The target is the flagellar secretion chaperone FliS from unclassified Spirochaetota.

Target sequence: MDKENILHYRETQIKTASKGKLIVILYDGLLRFLDIALENIPKKKYDVVNNNIIKAQDIITELIMSLNMDAGDISQKLFSIYTFFNKMLIEGNMKKDPKPIIFVRKMAAELRDAWNQIANKGGTPDIEDMKKDGGIDVAG

Starting nanobody, numbered sequentially rather than by an antibody scheme: QVQLVETGGGLVQPGGSLRLSCTASGFTFSNAVMTWYRQAPGKQRELVAVISRNGSRTNYTDSVRGRFTISRDNTKNMVYLQMNSLKPEDTAVYYCNVISGDSWGQGTQVTVSS

Predicted starting complex, target first:
């Protein structure tokens, strides 16, 4: 195996693992911002709630911009889920109602766990395998 | 109240170009992720393009990637869709919206035929 092919293979593996781990990191950040917002609603620290919901929405926007829109049905379902997350967070933040925010947190945690399983498959997921897993693919 | 007004549609031959405009009001435009959707006869409304709040990030469905360009002007509360190399399958009513928005405009008809 020649040296140029080895270097190309290693570079591809690093980029693939980074993308999968970046998606899990985004979900972890989303969950943290939602938890901070939920903790501060009963404390009536509404500036903290507002700031953390805005940060959560920015993460959701990044997830939307990272979708492979043509990965079939699962990508369209993820887009619909993310747009619904934004709607629920806007409503929850406007009304200072924890229920829509709790709902988003629950669904985001389930999606995060699914992404984490893919990122941990063999430790360095192949880009082609992630594209075939439909909708969780980070290819832009 | 959210209001969206789409303009710029029309009849065009295959390979032609159109530029759609959307004027938005009733919300803080510069804080909103904006989208274009289209609805062909007998089909459900489908996403075409999305643009981030400051315009720095975009995404497209693959059928329009490389042919359509979404852009925005936050000083004028406008979002645009430049459509090049139009095909008959692009025939639809086109709608803009804020992401997850429940209010829809009348849309603008785009018809691509010989």
């Amino acid at each position: 195996m020649d040296k140029e092919n080895i270097l190309h293979y290693r570079e591809t593996q690093i980029k693939t693992a980074s993308k999968g781990k970046l998606i899990v990191i985004l979900y972890d950040g989303l969950l943290r911002f939602l938890d901070i917002a939920l903790e501060n609603i009963p404390k009536k620290k509404y500036d903290v709630v507002n700031n953390n919901i805005i940060k959560a929405q920015d993460i959701i926007t990044e997830l939307i911009m990272s979708l492979n829109m043509d990965a079939g049905d699962i990508s369209q379902k993820l887009f619909s889920i993310y747009t619904f997350f934004n709607k629920m967070l806007i409503e929850g933040n406007m009304k200072k109602d924890p229920k829509p925010i709790i709902f988003v947190r629950k669904m985001a945690a389930e999606l995060r766990d699914a992404w984490n399983q893919i990122a941990n498959k063999g430790g360095t997921p192949d880009i082609e395998d992630m594209k075939k897993d439909g909708g969780i693919d980070v290819a832009g | 109240q959210v209001q969206l007004v789409e303009t710029g549609g029309g009849l065009v031959q295959p390979g032609g170009s159109l530029r759609l405009s959307c004027t938005a009001s009733g919300f803080t435009f510069s804080n909103a992720v904006m989208t274009w959707y289209r609805q062909a006869p007998g089909k459900q409304r489908e996403l075409v393009a999305v643009i981030s709040r400051n315009g720095s990030r975009t995404n497209y469905t693959d059928s329009v990637r490389g042919r359509f360009t979404i852009s925005r002007d936050n000083t004028k509360n406008m979002v645009y869709l430049q459509m090049n190399s139009l095909k008959p399958e692009d025939t639809a009513v086109y709608y803009c919206n804020v992401i997850s928005g429940d209010s829809w405009g009348q849309g603008t008809q785009v018809t691509v035929s010989s």

All structures and binding effects here are computed rather than measured, so they may be mistaken.

## Variant 1: R57T

Is the predicted effect of R57T, in the binder's CDR2, enhancing, neutral or detrimental?

Result: Detrimental. R57 forms a salt bridge with target E62 and rests against target M65. Threonine is short and uncharged, so it probably cannot do either, though the variant yields no reliable model of the complex. The starting design remains the incumbent.

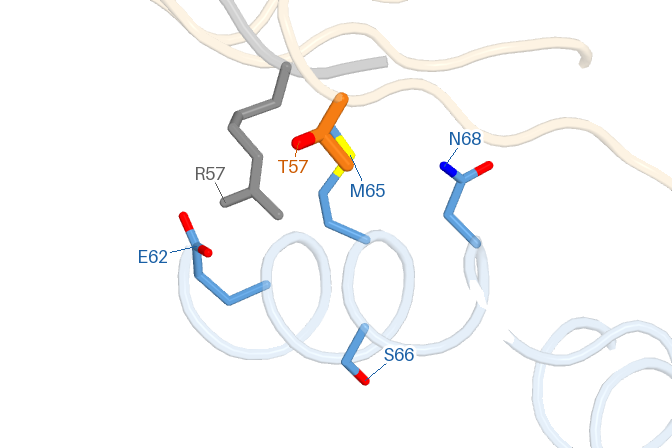
R57T beside target E62 and M65, with the old side chain gray, the new one orange and target residues blue. Only one of the repeated predictions is pictured each time, with dashes for its possible hydrogen bonds; some don't hold up in repeat predictions, and the text doesn't count them.

## Variant 2: S100G

Does S100G, in CDR3, push predicted affinity up or down?

Result: Up. Serine hydrogen-bonds to the backbone of target T83 and leans on target K87, whereas glycine hardly meets either. Those contacts do not explain the gain; perhaps glycine lets the loop settle more comfortably. S100G is carried forward.

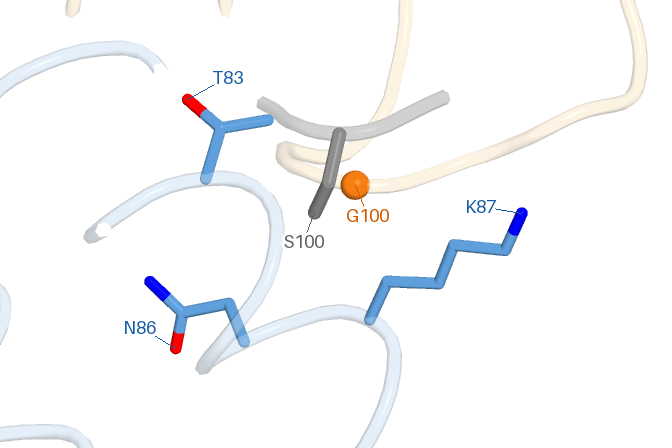
S100G with target T83, N86 and K87.

## Variant 3: V50I and I99L

Before we order V50I in CDR2 with I99L in CDR3, should we expect binding to suffer?

Result: No, the pair is predicted to help. Binder position 50 contacts target M65 either way. L99 keeps isoleucine's contacts with target T83 and N86 and adds F79. Leucine's shape may suit that aromatic ring, but neither change is tested alone. Both join the incumbent.

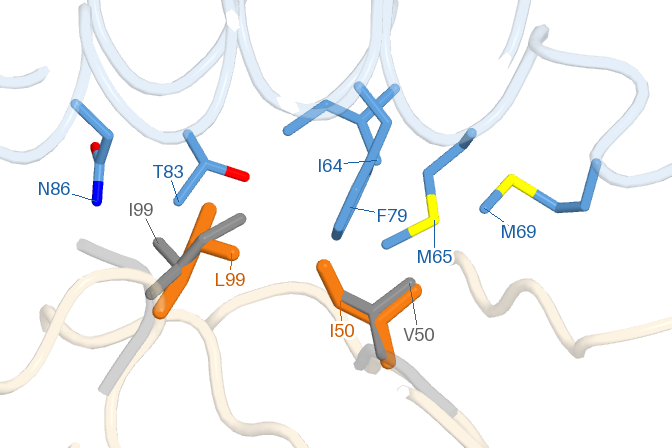
V50I and I99L among target M65, F79, T83 and N86.

## Variant 4: R53A

Does R53A, in CDR2, leave the target more firmly bound in the model?

Result: No, far less firmly. The salt bridge from R53 to target D58 disappears, and alanine finds no lasting contact. Binder L99 picks up target I64, but that apparently cannot replace the charge pair. The incumbent stays.

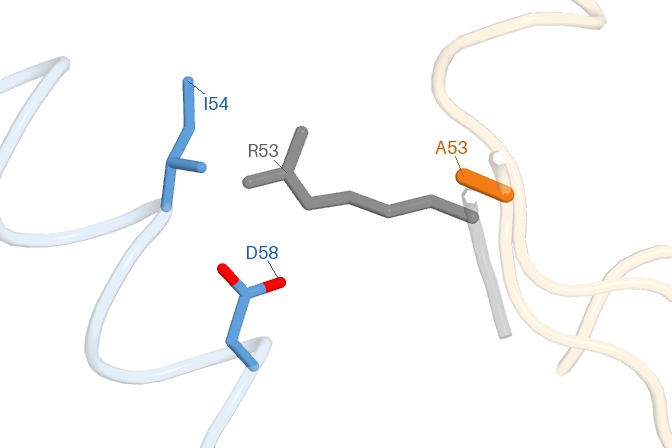
R53A near target I54 and D58.

## Variant 5: I50W

How would you classify I50W in CDR2: enhancing, neutral or detrimental?

Result: Strongly detrimental, by prediction. Tryptophan extends the contact from target M65 to I64 and M69. Meanwhile, binder N59 loses its hydrogen bond to the target's I64 backbone and its contact with M69. The bulky ring probably crowds a useful neighbour, and I50 is kept.

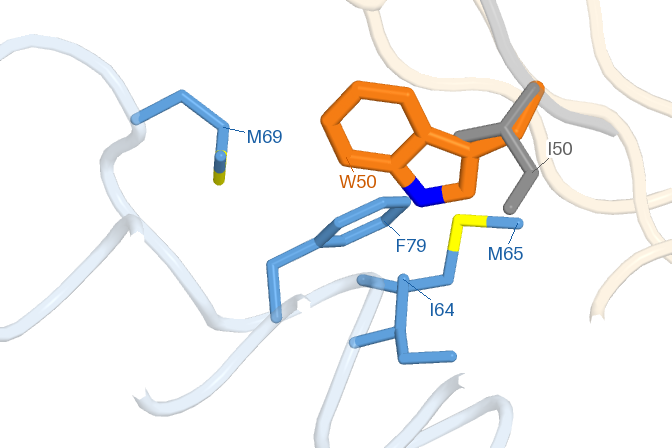
I50W amid target I64, M65 and M69.

## Variant 6: I50V, S52N and R53K

Which way do I50V, S52N and R53K, all in CDR2, move computed affinity?

Result: Neither way, it seems. V50 contacts target I64 as well as M65, position 52 still only grazes target T61 and M65, and K53 preserves the bridge to target D58. Elsewhere, binder Y37 and L99 gain target F79 and I64 respectively, while binder D62 loses a backbone hydrogen bond to target D70. These small shifts may cancel. The incumbent stands.

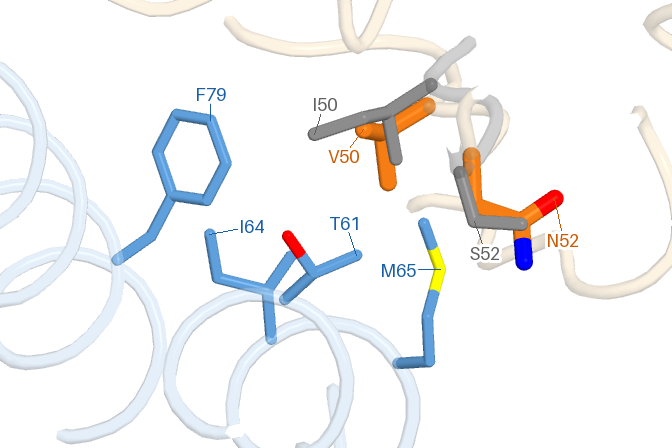
I50V and S52N with target T61, I64 and M65.

## Variant 7: R53K and R57K

Would ordering R53K and R57K together in CDR2 cost us binding?

Result: Yes, predicted binding suffers. Both salt bridges, to target D58 and E62, survive. Binder I50 and L99 gain target F79 and I64 respectively, and binder D62 loses its backbone hydrogen bond to target D70. That bond also vanishes in the neutral variant 6, so the contacts offer no clear explanation. Neither change is adopted here.

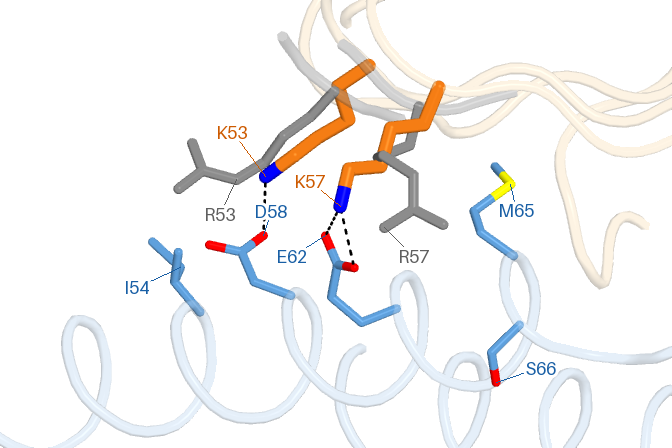
R53K and R57K facing target D58, E62 and M65.

## Variant 8: N31K and R57N

With N31K in CDR1 and R57N in CDR2, is the modelled grip firmer than the incumbent's?

Result: No, it is looser. Binder position 31 only brushes target I54, before and after. N57 still lies against target M65 but has no charge to pair with target E62. The missing salt bridge is the likelier cause, in line with R57T, and the pair is dropped.

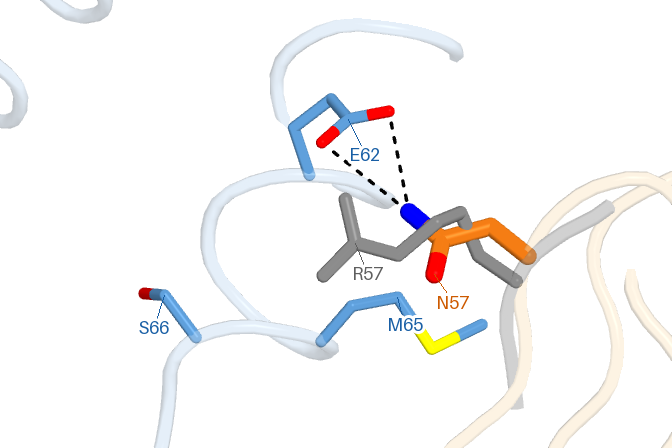
R57N beside target E62 and M65.

## Variant 9: N59T, L99I and D102P

Take N59T in CDR2 with L99I and D102P in CDR3: enhancing, neutral or detrimental?

Result: Detrimental to predicted affinity. T59 gives up hydrogen bonds to the backbone of target I64 and L67, plus packing against M65 and M69. I99 trades target F79, T83 and N86 for I64, and P102 abandons the salt bridge to target K87. Binder N31 and R53 gain target I54. Any of the losses could be responsible, and the incumbent holds.

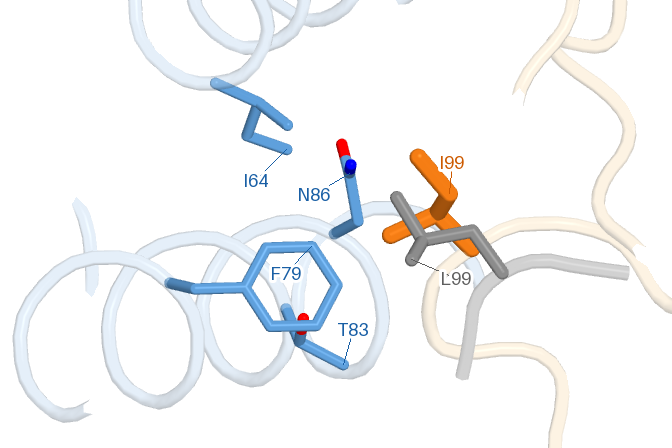
L99I among target I64, F79, T83 and N86.

## Variant 10: I50P and D102K

Do I50P in CDR2 and D102K in CDR3 raise or lower predicted affinity?

Result: They lower it sharply. P50 keeps target M65 and adds I64, though proline may strain the binder's strand. K102 puts a positive charge near target K87, where aspartate supplies a salt bridge. Repulsion and strain could both contribute, and neither change is kept.

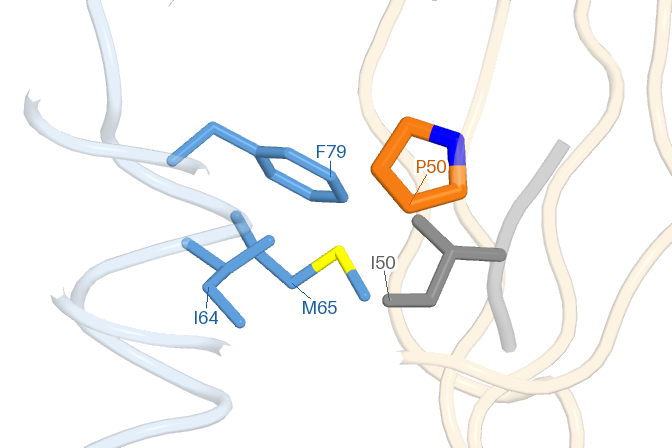
I50P with target I64, M65 and F79.

## Variant 11: I51V, R57K and G100A

Suppose we order I51V and R57K in CDR2 with G100A in CDR3: does that hurt binding?

Result: Yes, the predicted loss is large. Binder positions 51 and 100 remain at the fringe of the interface, and K57 retains target E62 and M65. However, binder L99 loses target N86. Alanine may disturb a loop shape that glycine permits, although this variant cannot isolate that. The incumbent is unchanged.

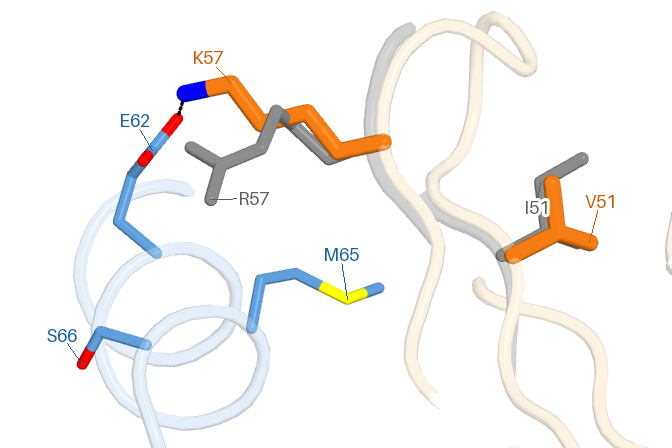
I51V and R57K near target E62 and M65.

## Variant 12: D102R

Is the target expected to be held more firmly with D102R in CDR3?

Result: No, less firmly. The salt bridge with target K87 gives way to two neighbouring positive charges. Because this change comes alone, it is cleaner evidence than D102K that the site prefers an acid to a base. D102 stays.

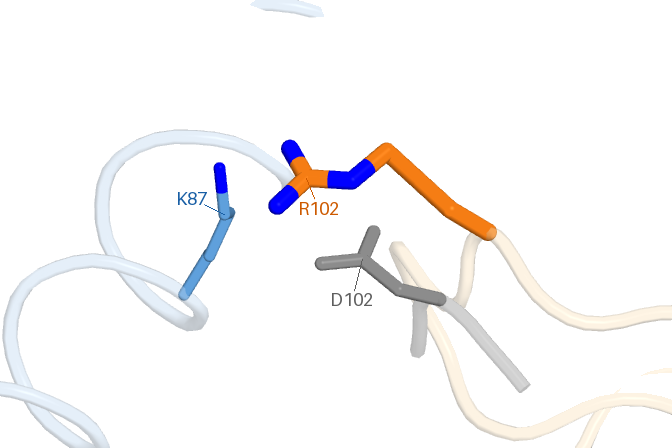
D102R next to target K87.

## Variant 13: R53L and G100R

Are R53L in CDR2 and G100R in CDR3 together enhancing, neutral or detrimental?

Result: Severely detrimental in the prediction. No dependable binding arrangement emerges, so we reason from the incumbent. Leucine cannot form the salt bridge to target D58, and arginine would bring bulk and positive charge close to target K87. Both are discarded.

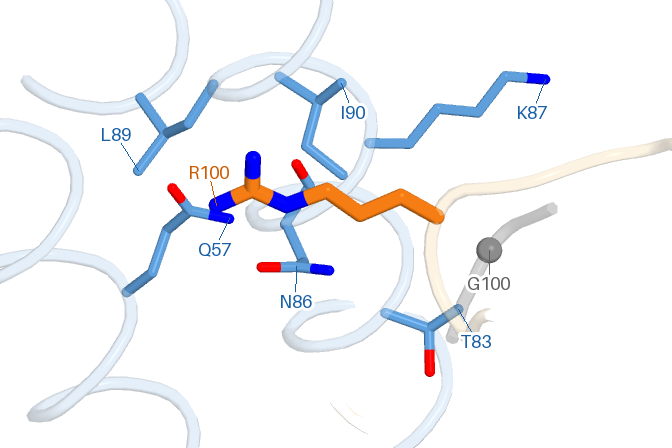
G100R, with the variant laid onto the incumbent's pose, near target T83, N86 and K87.

## Variant 14: R53P and N59P

Do R53P and N59P, both in CDR2, send computed affinity up or down?

Result: Far down. Again the binder cannot be placed with confidence. Proline offers neither the charge for target D58 nor the hydrogen-bond donor for the backbone of target I64 and L67, and two prolines may distort CDR2. The incumbent remains.

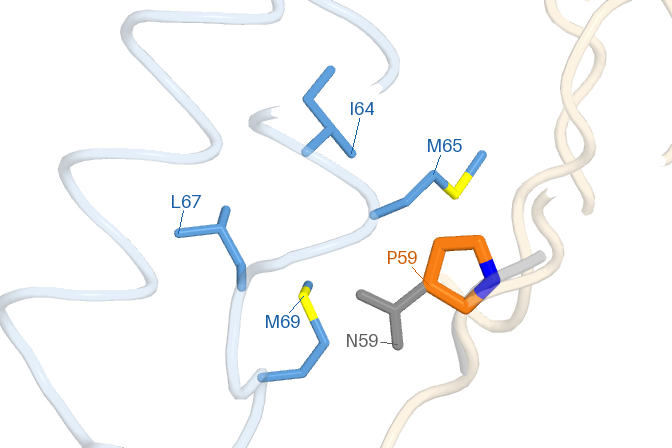
N59P, with the variant overlaid on the incumbent's pose, beside target I64, M65, L67 and M69.

## Variant 15: V33T, S52N and R57K

If V33T in CDR1 goes on the order sheet with S52N and R57K in CDR2, does binding suffer?

Result: No, it is predicted to improve greatly. Where valine simply rests against target T61, the similarly sized threonine makes a hydrogen bond. N52 remains peripheral, and K57 bridges to target E62 while lying against it and M65. Binder N31 and R53 gain target I54, and binder I50 gains target I64. The new hydrogen bond is a plausible contributor, but no change is isolated. All three are carried forward.

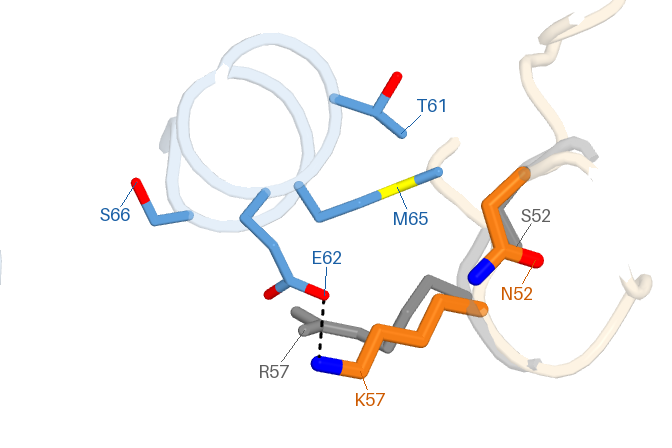
S52N and R57K with target T61, E62 and M65.

## What this target wants

The best design is variant 15, which carries V33T, V50I, S52N, R57K, I99L and S100G. It is predicted to bind far better than the start, and its interface is modelled with confidence.

Final sequence: QVQLVETGGGLVQPGGSLRLSCTASGFTFSNATMTWYRQAPGKQRELVAIINRNGSKTNYTDSVRGRFTISRDNTKNMVYLQMNSLKPEDTAVYYCNVLGGDSWGQGTQVTVSS

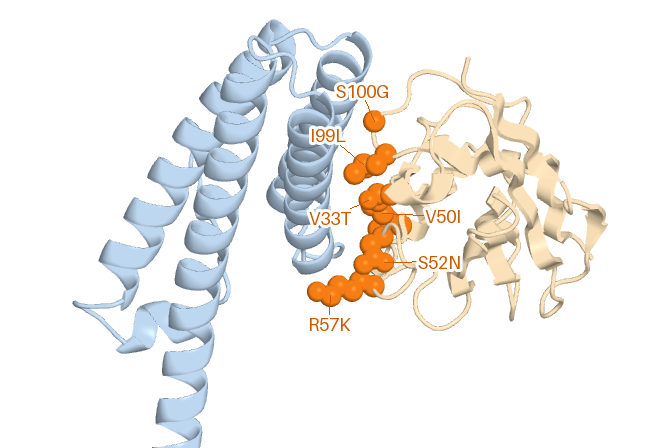
The final complex, with the target pale blue, the binder pale orange and side chains that differ from the start as orange spheres.

The predictions favor three charge pairs: positive side chains at binder positions 53 and 57 for target D58 and E62, and aspartate at binder 102 for target K87. Lysine preserves either of the first two bridges, but its outcomes vary with the accompanying changes.

Against the target's hydrophobic I64, M65 and F79, they favor medium-sized aliphatic side chains, supplied by binder I50, L99 and framework L47. Small polar residues add hydrogen bonds, from binder N59 to the backbone of target I64 and L67, and from binder T33 to target T61. Glycine is preferred at binder 100, despite making little contact.

The predictions argue against removing or reversing the paired charges and against tryptophan at binder 50. Larger residues at 100 and interface prolines also fare poorly, though mostly in combination with other changes. Extra contacts are no guarantee of better predicted binding, especially when they cost a neighbour its hydrogen bond.